Target, the DMP19 C-terminal domain-containing protein, a bacterial DNA mimic: MNISNAAVDAVFAKYADKDVDIQSLNDFDRSVILSISAQGIIDSGGFITFFEGDIQEGVDYQWFVDAYRNIGMEQLATNFAEILSLFPEGTPQVDLDERQNHLLRFFDDESPEYINILGALENAFFDNNESVYAAAEAYIVAKS

Starting nanobody, numbered sequentially: EVQLVESGGGLVQAGGSLRLSCVASGITSVTYYMAWYRQPPGNERDWVATILFFITSYADSVKGRFTVSRDNAKNTLYLQMNSLEPEDTATYYCWDHQENIWGQGTLVTVSS

All structures and outcomes here are model predictions, untested by experiment.

## Design 1

In the binder's CDR1, Tyr32 packs against target Asp9 and Phe12 and hydrogen-bonds to Asp9 and Tyr133. What does p.Tyr32Trp do?

Prediction: The design ranks worse than the starting template. Trp32 makes no steady contact, probably because it is bulkier and lacks the hydroxyl.

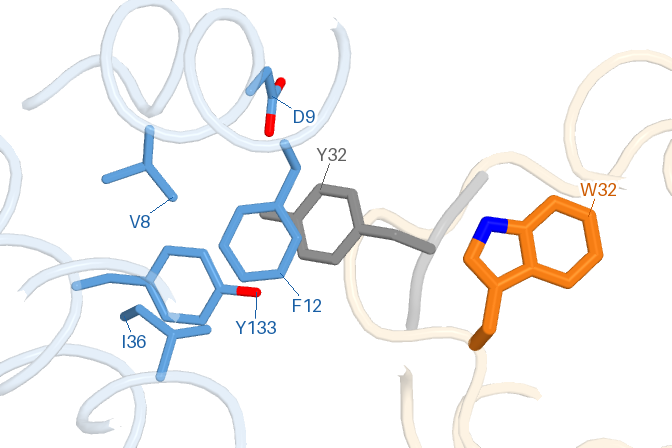
p.Tyr32Trp near target Asp9, Phe12 and Tyr133, with the old side chain gray, the new orange and the target blue. Only one of the repeated predictions is pictured each time, with dashes for its possible hydrogen bonds; the description keeps to bonds found in a majority of the models.

## Design 2

The binder's Leu52, in CDR2, rests on target Ile36, Ser37 and Gly40. How does p.Leu52Arg fare?

Prediction: Predicted affinity falls sharply, and the model cannot place the binder reliably. A long, charged side chain likely fits poorly against this uncharged helix surface.

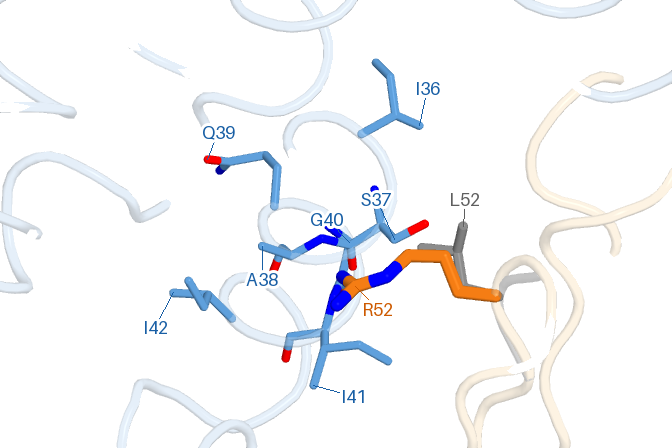
p.Leu52Arg, laid onto the template's pose, near target Ile36, Ser37 and Gly40.

## Design 3

What if p.Leu52Asp, at the same site, accompanies p.His97Val in CDR3, where histidine hydrogen-bonds to target Asn129 and touches Tyr133?

Prediction: The pair is computed to be unfavorable, and the binding arrangement is uncertain. Burying a charge may be costly, but either edit could be responsible.

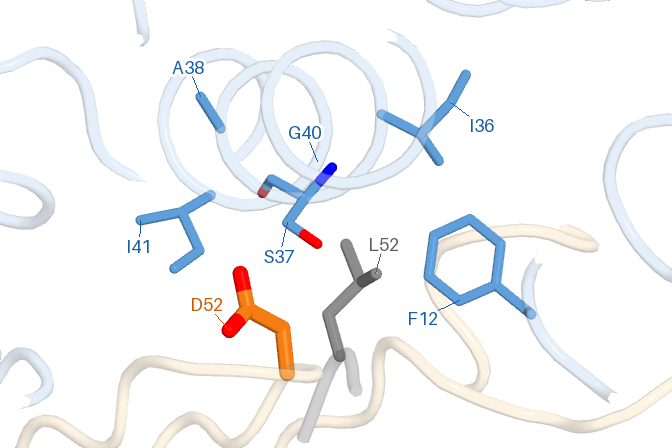
p.Leu52Asp near target Ile36, Ser37 and Gly40.

## Design 4

The binder's Ile55, in CDR2, touches target Ser37 and Ile41. What follows from p.Ile55Leu?

Prediction: Predicted affinity rises greatly, and this becomes the template. Leu55 keeps both contacts and adds the target's own Ile55. Branching farther from the backbone may let it fill this hydrophobic patch better.

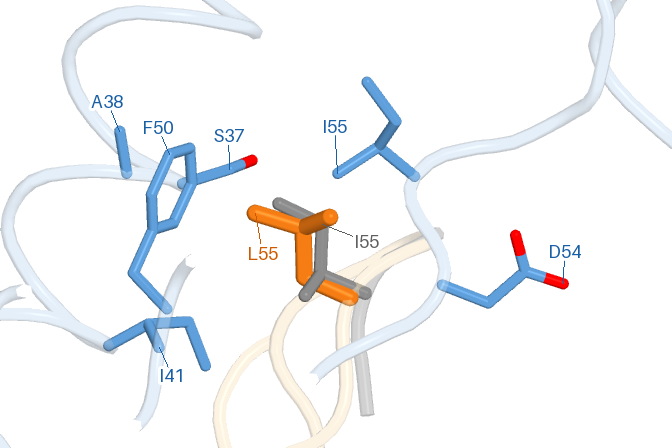
p.Ile55Leu near target Ser37, Ile41 and Ile55.

## Design 5

The binder's Phe53, in CDR2, nestles among target Phe12, Tyr15, Val20 and Ile33. What is the effect of p.Phe53Tyr?

Prediction: It is predicted to be deleterious. Tyr53 loses the target's Tyr15, suggesting that the added hydroxyl sits awkwardly in this nonpolar pocket.

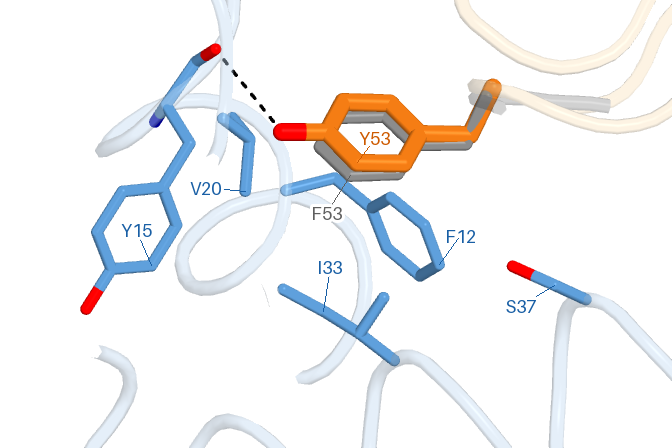
p.Phe53Tyr among target Phe12, Tyr15, Val20 and Ile33.

## Design 6

How does p.Tyr32Phe fare, removing the hydroxyl from the binder ring that engages target Asp9, Phe12 and Tyr133?

Prediction: The design ranks far worse. Phe32 retains only target Phe12 and loses both hydrogen bonds, so a ring alone seems insufficient.

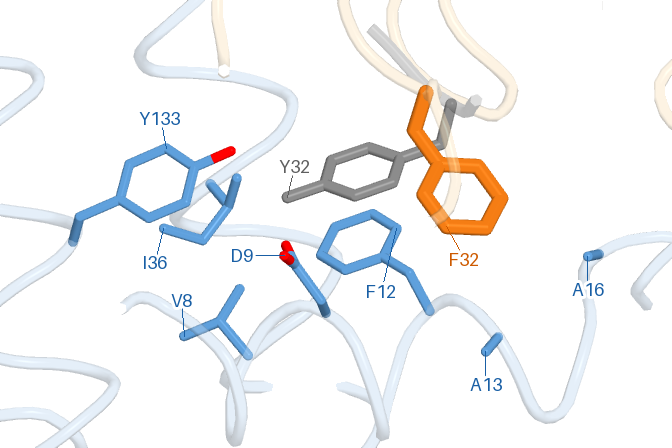
p.Tyr32Phe near target Asp9, Phe12 and Tyr133.

## Design 7

What does p.Phe53Pro do to the binder residue surrounded by target Phe12, Tyr15, Val20 and Ile33?

Prediction: Binding is much less likely, by the model, with no dependable placement. Proline probably leaves the pocket underfilled and may distort the loop.

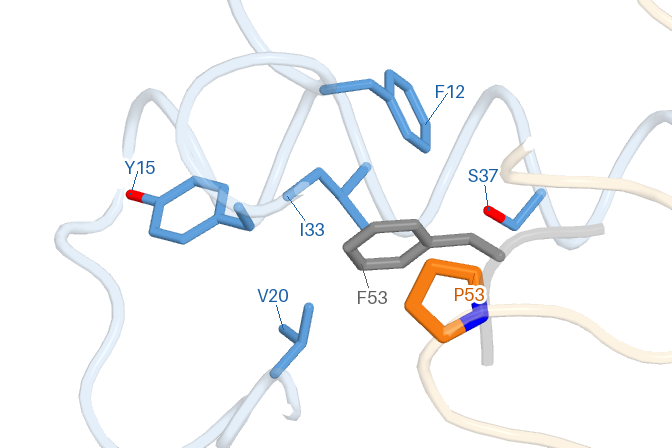
p.Phe53Pro near target Phe12, Tyr15, Val20 and Ile33.

## Design 8

The binder's Tyr33, in CDR1, lies against target Gly40. What comes of p.Tyr33Val?

Prediction: The edit is computed to be strongly unfavorable, leaving the complex poorly defined. Glycine exposes a flat stretch of helix, which a ring presumably covers better than valine.

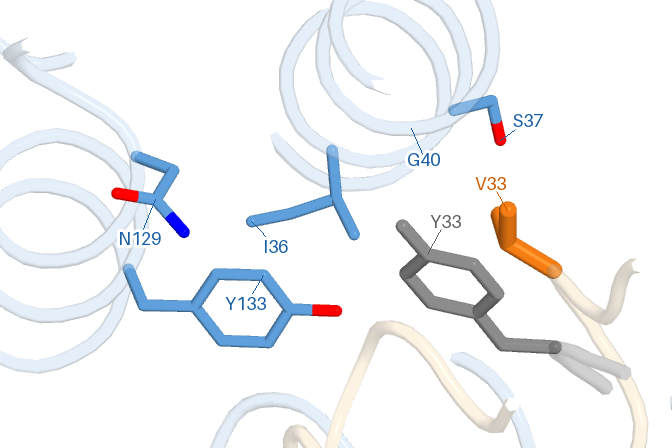
p.Tyr33Val near target Gly40 and Tyr133.

## Design 9

In CDR2, Thr50 touches target Ile41, while Phe54 meets target Ile22, Leu34, Ile55 and Phe64. How do p.Thr50Asn and p.Phe54Met fare together?

Prediction: Predicted affinity falls steeply, and no convincing complex emerges. Losing the ring from a hydrophobic cluster is a plausible cause, but the edits cannot be separated.

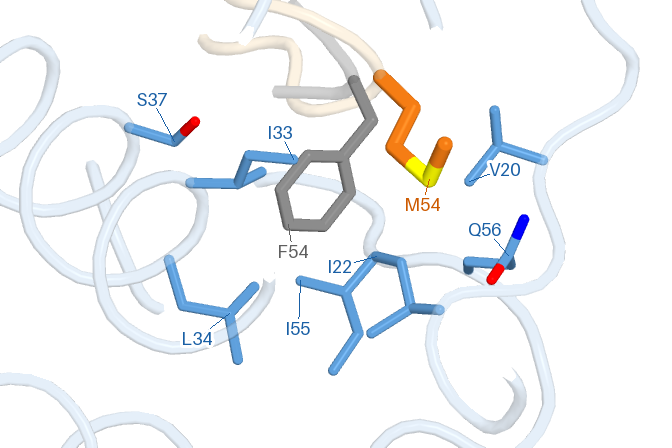
p.Phe54Met near target Ile22, Leu34 and Ile55.

## Design 10

What about p.Thr50Phe alone, at the binder position touching target Ile41?

Prediction: It is predicted to be highly deleterious, and the binder's position is uncertain. There may be little room for anything larger than threonine.

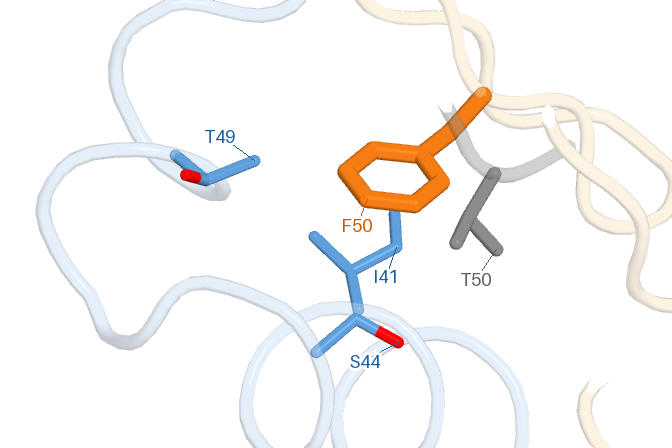
p.Thr50Phe near target Ile41, Ser44 and Thr49.

## Design 11

The binder's Thr31, in CDR1, has no lasting target contact, and Tyr58, in CDR2, only grazes target Thr49. What do p.Thr31Arg and p.Tyr58Thr do?

Prediction: The design ranks better, and both edits enter the template. Neither residue gains a contact, although framework Trp47 now touches target Gly45. The contacts offer no clear explanation, and neither edit can be credited alone.

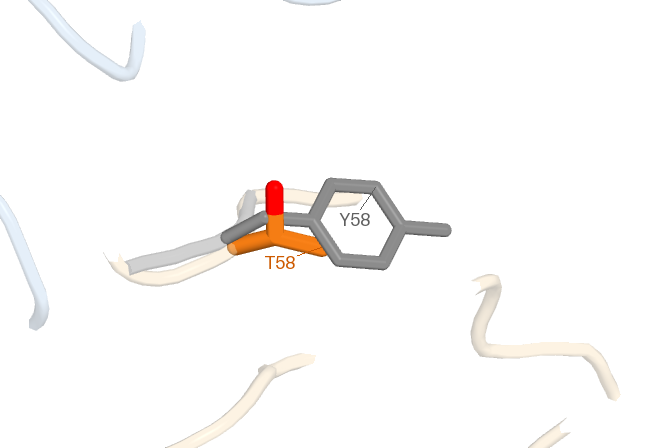
p.Tyr58Thr, with no target residue close enough to draw.

## Design 12

The template's Leu55 contacts target Ser37, Ile41, Phe50 and Ile55. What happens with p.Leu55Gly?

Prediction: The design is far less likely to bind, by the model. Gly55 holds no steady contact, the binder shifts, and its Thr50 loses a hydrogen bond to target Ser44. Leucine appears to anchor the loop.

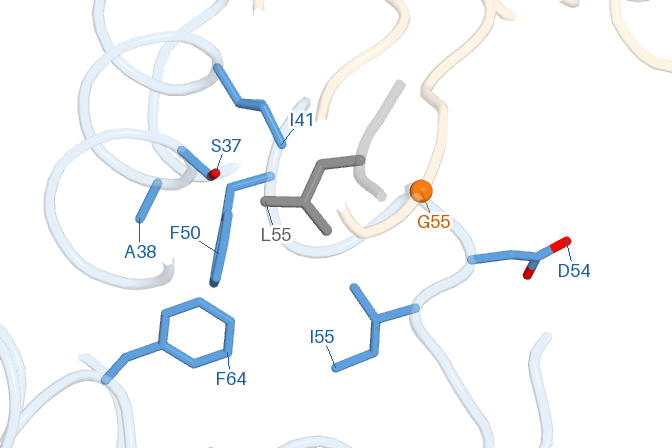
p.Leu55Gly near target Ser37, Ile41, Phe50 and Ile55.

## Design 13

How does p.Phe53Val change the binder's fit against target Phe12, Tyr15, Val20 and Ile33?

Prediction: Predicted affinity falls markedly. Val53 reaches only target Phe12 and Val20, though binder Phe54 picks up Ile33. Being hydrophobic seems inadequate without the ring's size and shape.

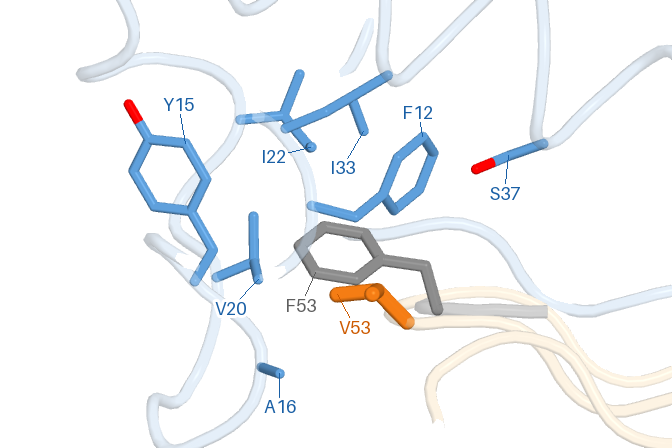
p.Phe53Val among target Phe12, Tyr15, Val20 and Ile33.

## Design 14

What is the effect of p.Tyr33Phe on the binder ring lying over target Gly40?

Prediction: It ranks worse, though less severely than valine did. Phe33 still covers Gly40, so the contacts do not explain the preference for tyrosine.

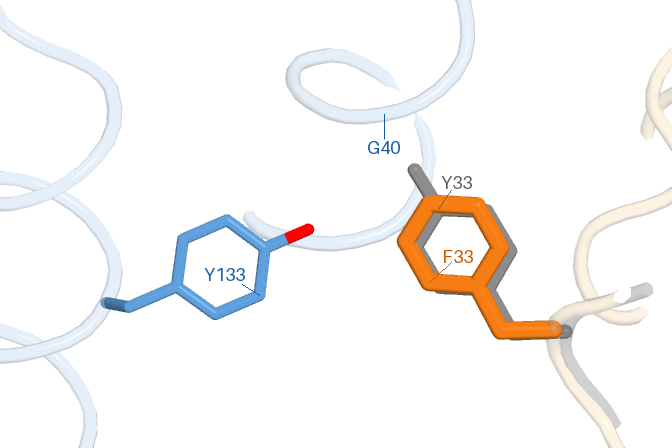
p.Tyr33Phe near target Gly40 and Tyr133.

## Design 15

The template's Leu52 now touches target Phe12, Ser37 and Gly40. What does p.Leu52Val do?

Prediction: The edit is predicted to be beneficial and joins the template. Val52 trades target Phe12 for Ile41, and binder Leu55 gains target Phe64. A compact nonpolar side chain may let the loop settle closer.

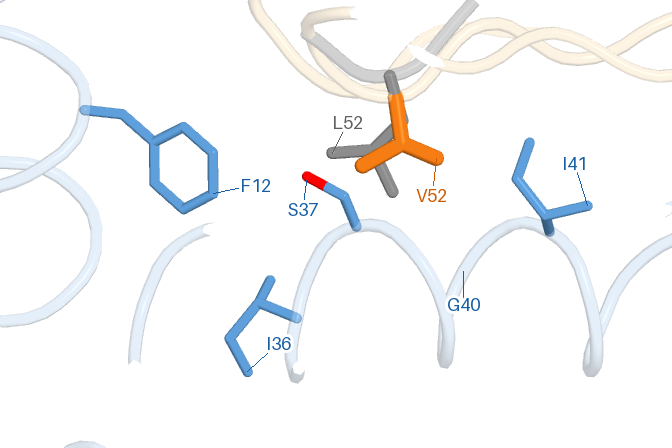
p.Leu52Val near target Phe12, Ser37, Gly40 and Ile41.

## Design 16

The binder's Thr56, in CDR2, brushes target Ile41, Thr49 and Gly53, and Gln98, in CDR3, skims target Asn2 and Asp9. What follows from p.Thr56Ser with p.Gln98Phe?

Prediction: Together they are computed to be unfavorable. Ser56 stays peripheral and Phe98 packs against target Asp9, while binder Phe54 loses target Ile55 and Phe64. That loss may outweigh the gain, but its source is unclear.

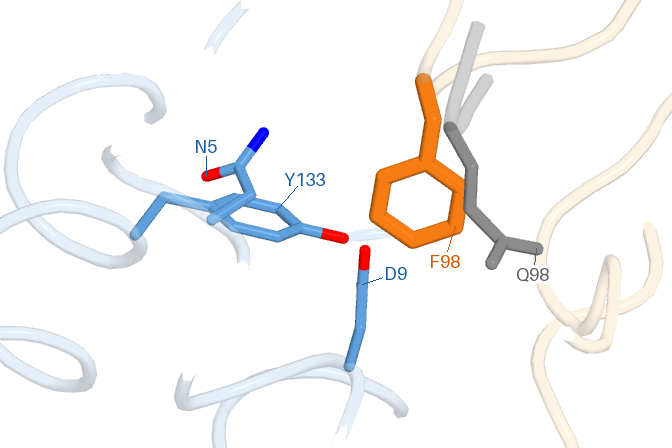
p.Gln98Phe near target Asn5, Asp9 and Tyr133.

## Design 17

The binder's Phe53 contacts target Phe12, Tyr15, Val20 and Ile33, and its His97 touches target Tyr133. How do p.Phe53Thr and p.His97Val fare?

Prediction: The design ranks worse. Thr53 hydrogen-bonds to target Ser37 but keeps only Phe12 of its former partners, and Val97 swaps target Tyr133 for Ile3. An underfilled pocket may contribute, though neither edit is isolated.

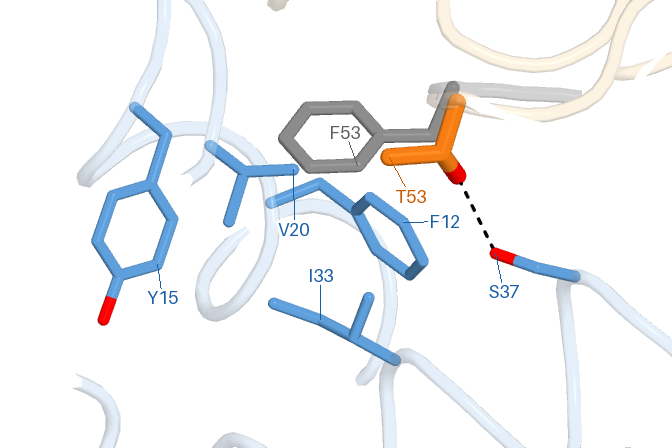
p.Phe53Thr near target Phe12, Tyr15, Val20, Ile33 and Ser37.

## What the target wants

Design 15 is the best overall, carrying p.Thr31Arg, p.Leu52Val, p.Ile55Leu and p.Tyr58Thr. It ranks far better than the start and has a confidently modelled interface.

Final sequence: EVQLVESGGGLVQAGGSLRLSCVASGITSVRYYMAWYRQPPGNERDWVATIVFFLTSTADSVKGRFTVSRDNAKNTLYLQMNSLEPEDTATYYCWDHQENIWGQGTLVTVSS

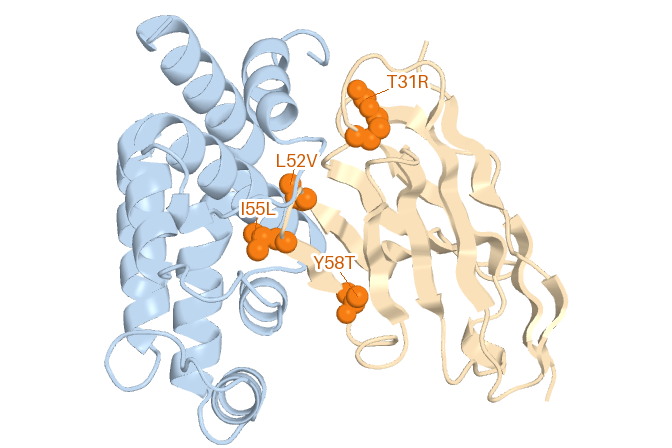
The final complex, with the target pale blue, the binder pale orange and the edited side chains as orange spheres.

The predictions favor a hydrophobic CDR2 fitted closely to the target's helices. They prefer compact valine at binder position 52, against target Ser37, Gly40 and Ile41, and phenylalanine at 53, among target Phe12, Tyr15, Val20 and Ile33. Leucine at 55, reaching target Ile41, Phe50, Ile55 and Phe64, brings the largest predicted gain. Binder Phe54 also packs extensively, though it is never edited alone.

Around this core, the model favors tyrosine at binder position 32, hydrogen-bonded to target Asp9, tyrosine at 33, over target Gly40, and small, polar threonine at 50, hydrogen-bonded to target Ser44. Binder Arg31 and Thr58 are supported only as a pair.

The predictions argue against charge at binder position 52, bulk at 50, a smaller or more polar residue at 53, removing the side chain at 55, and replacing either CDR1 tyrosine, even with another aromatic residue.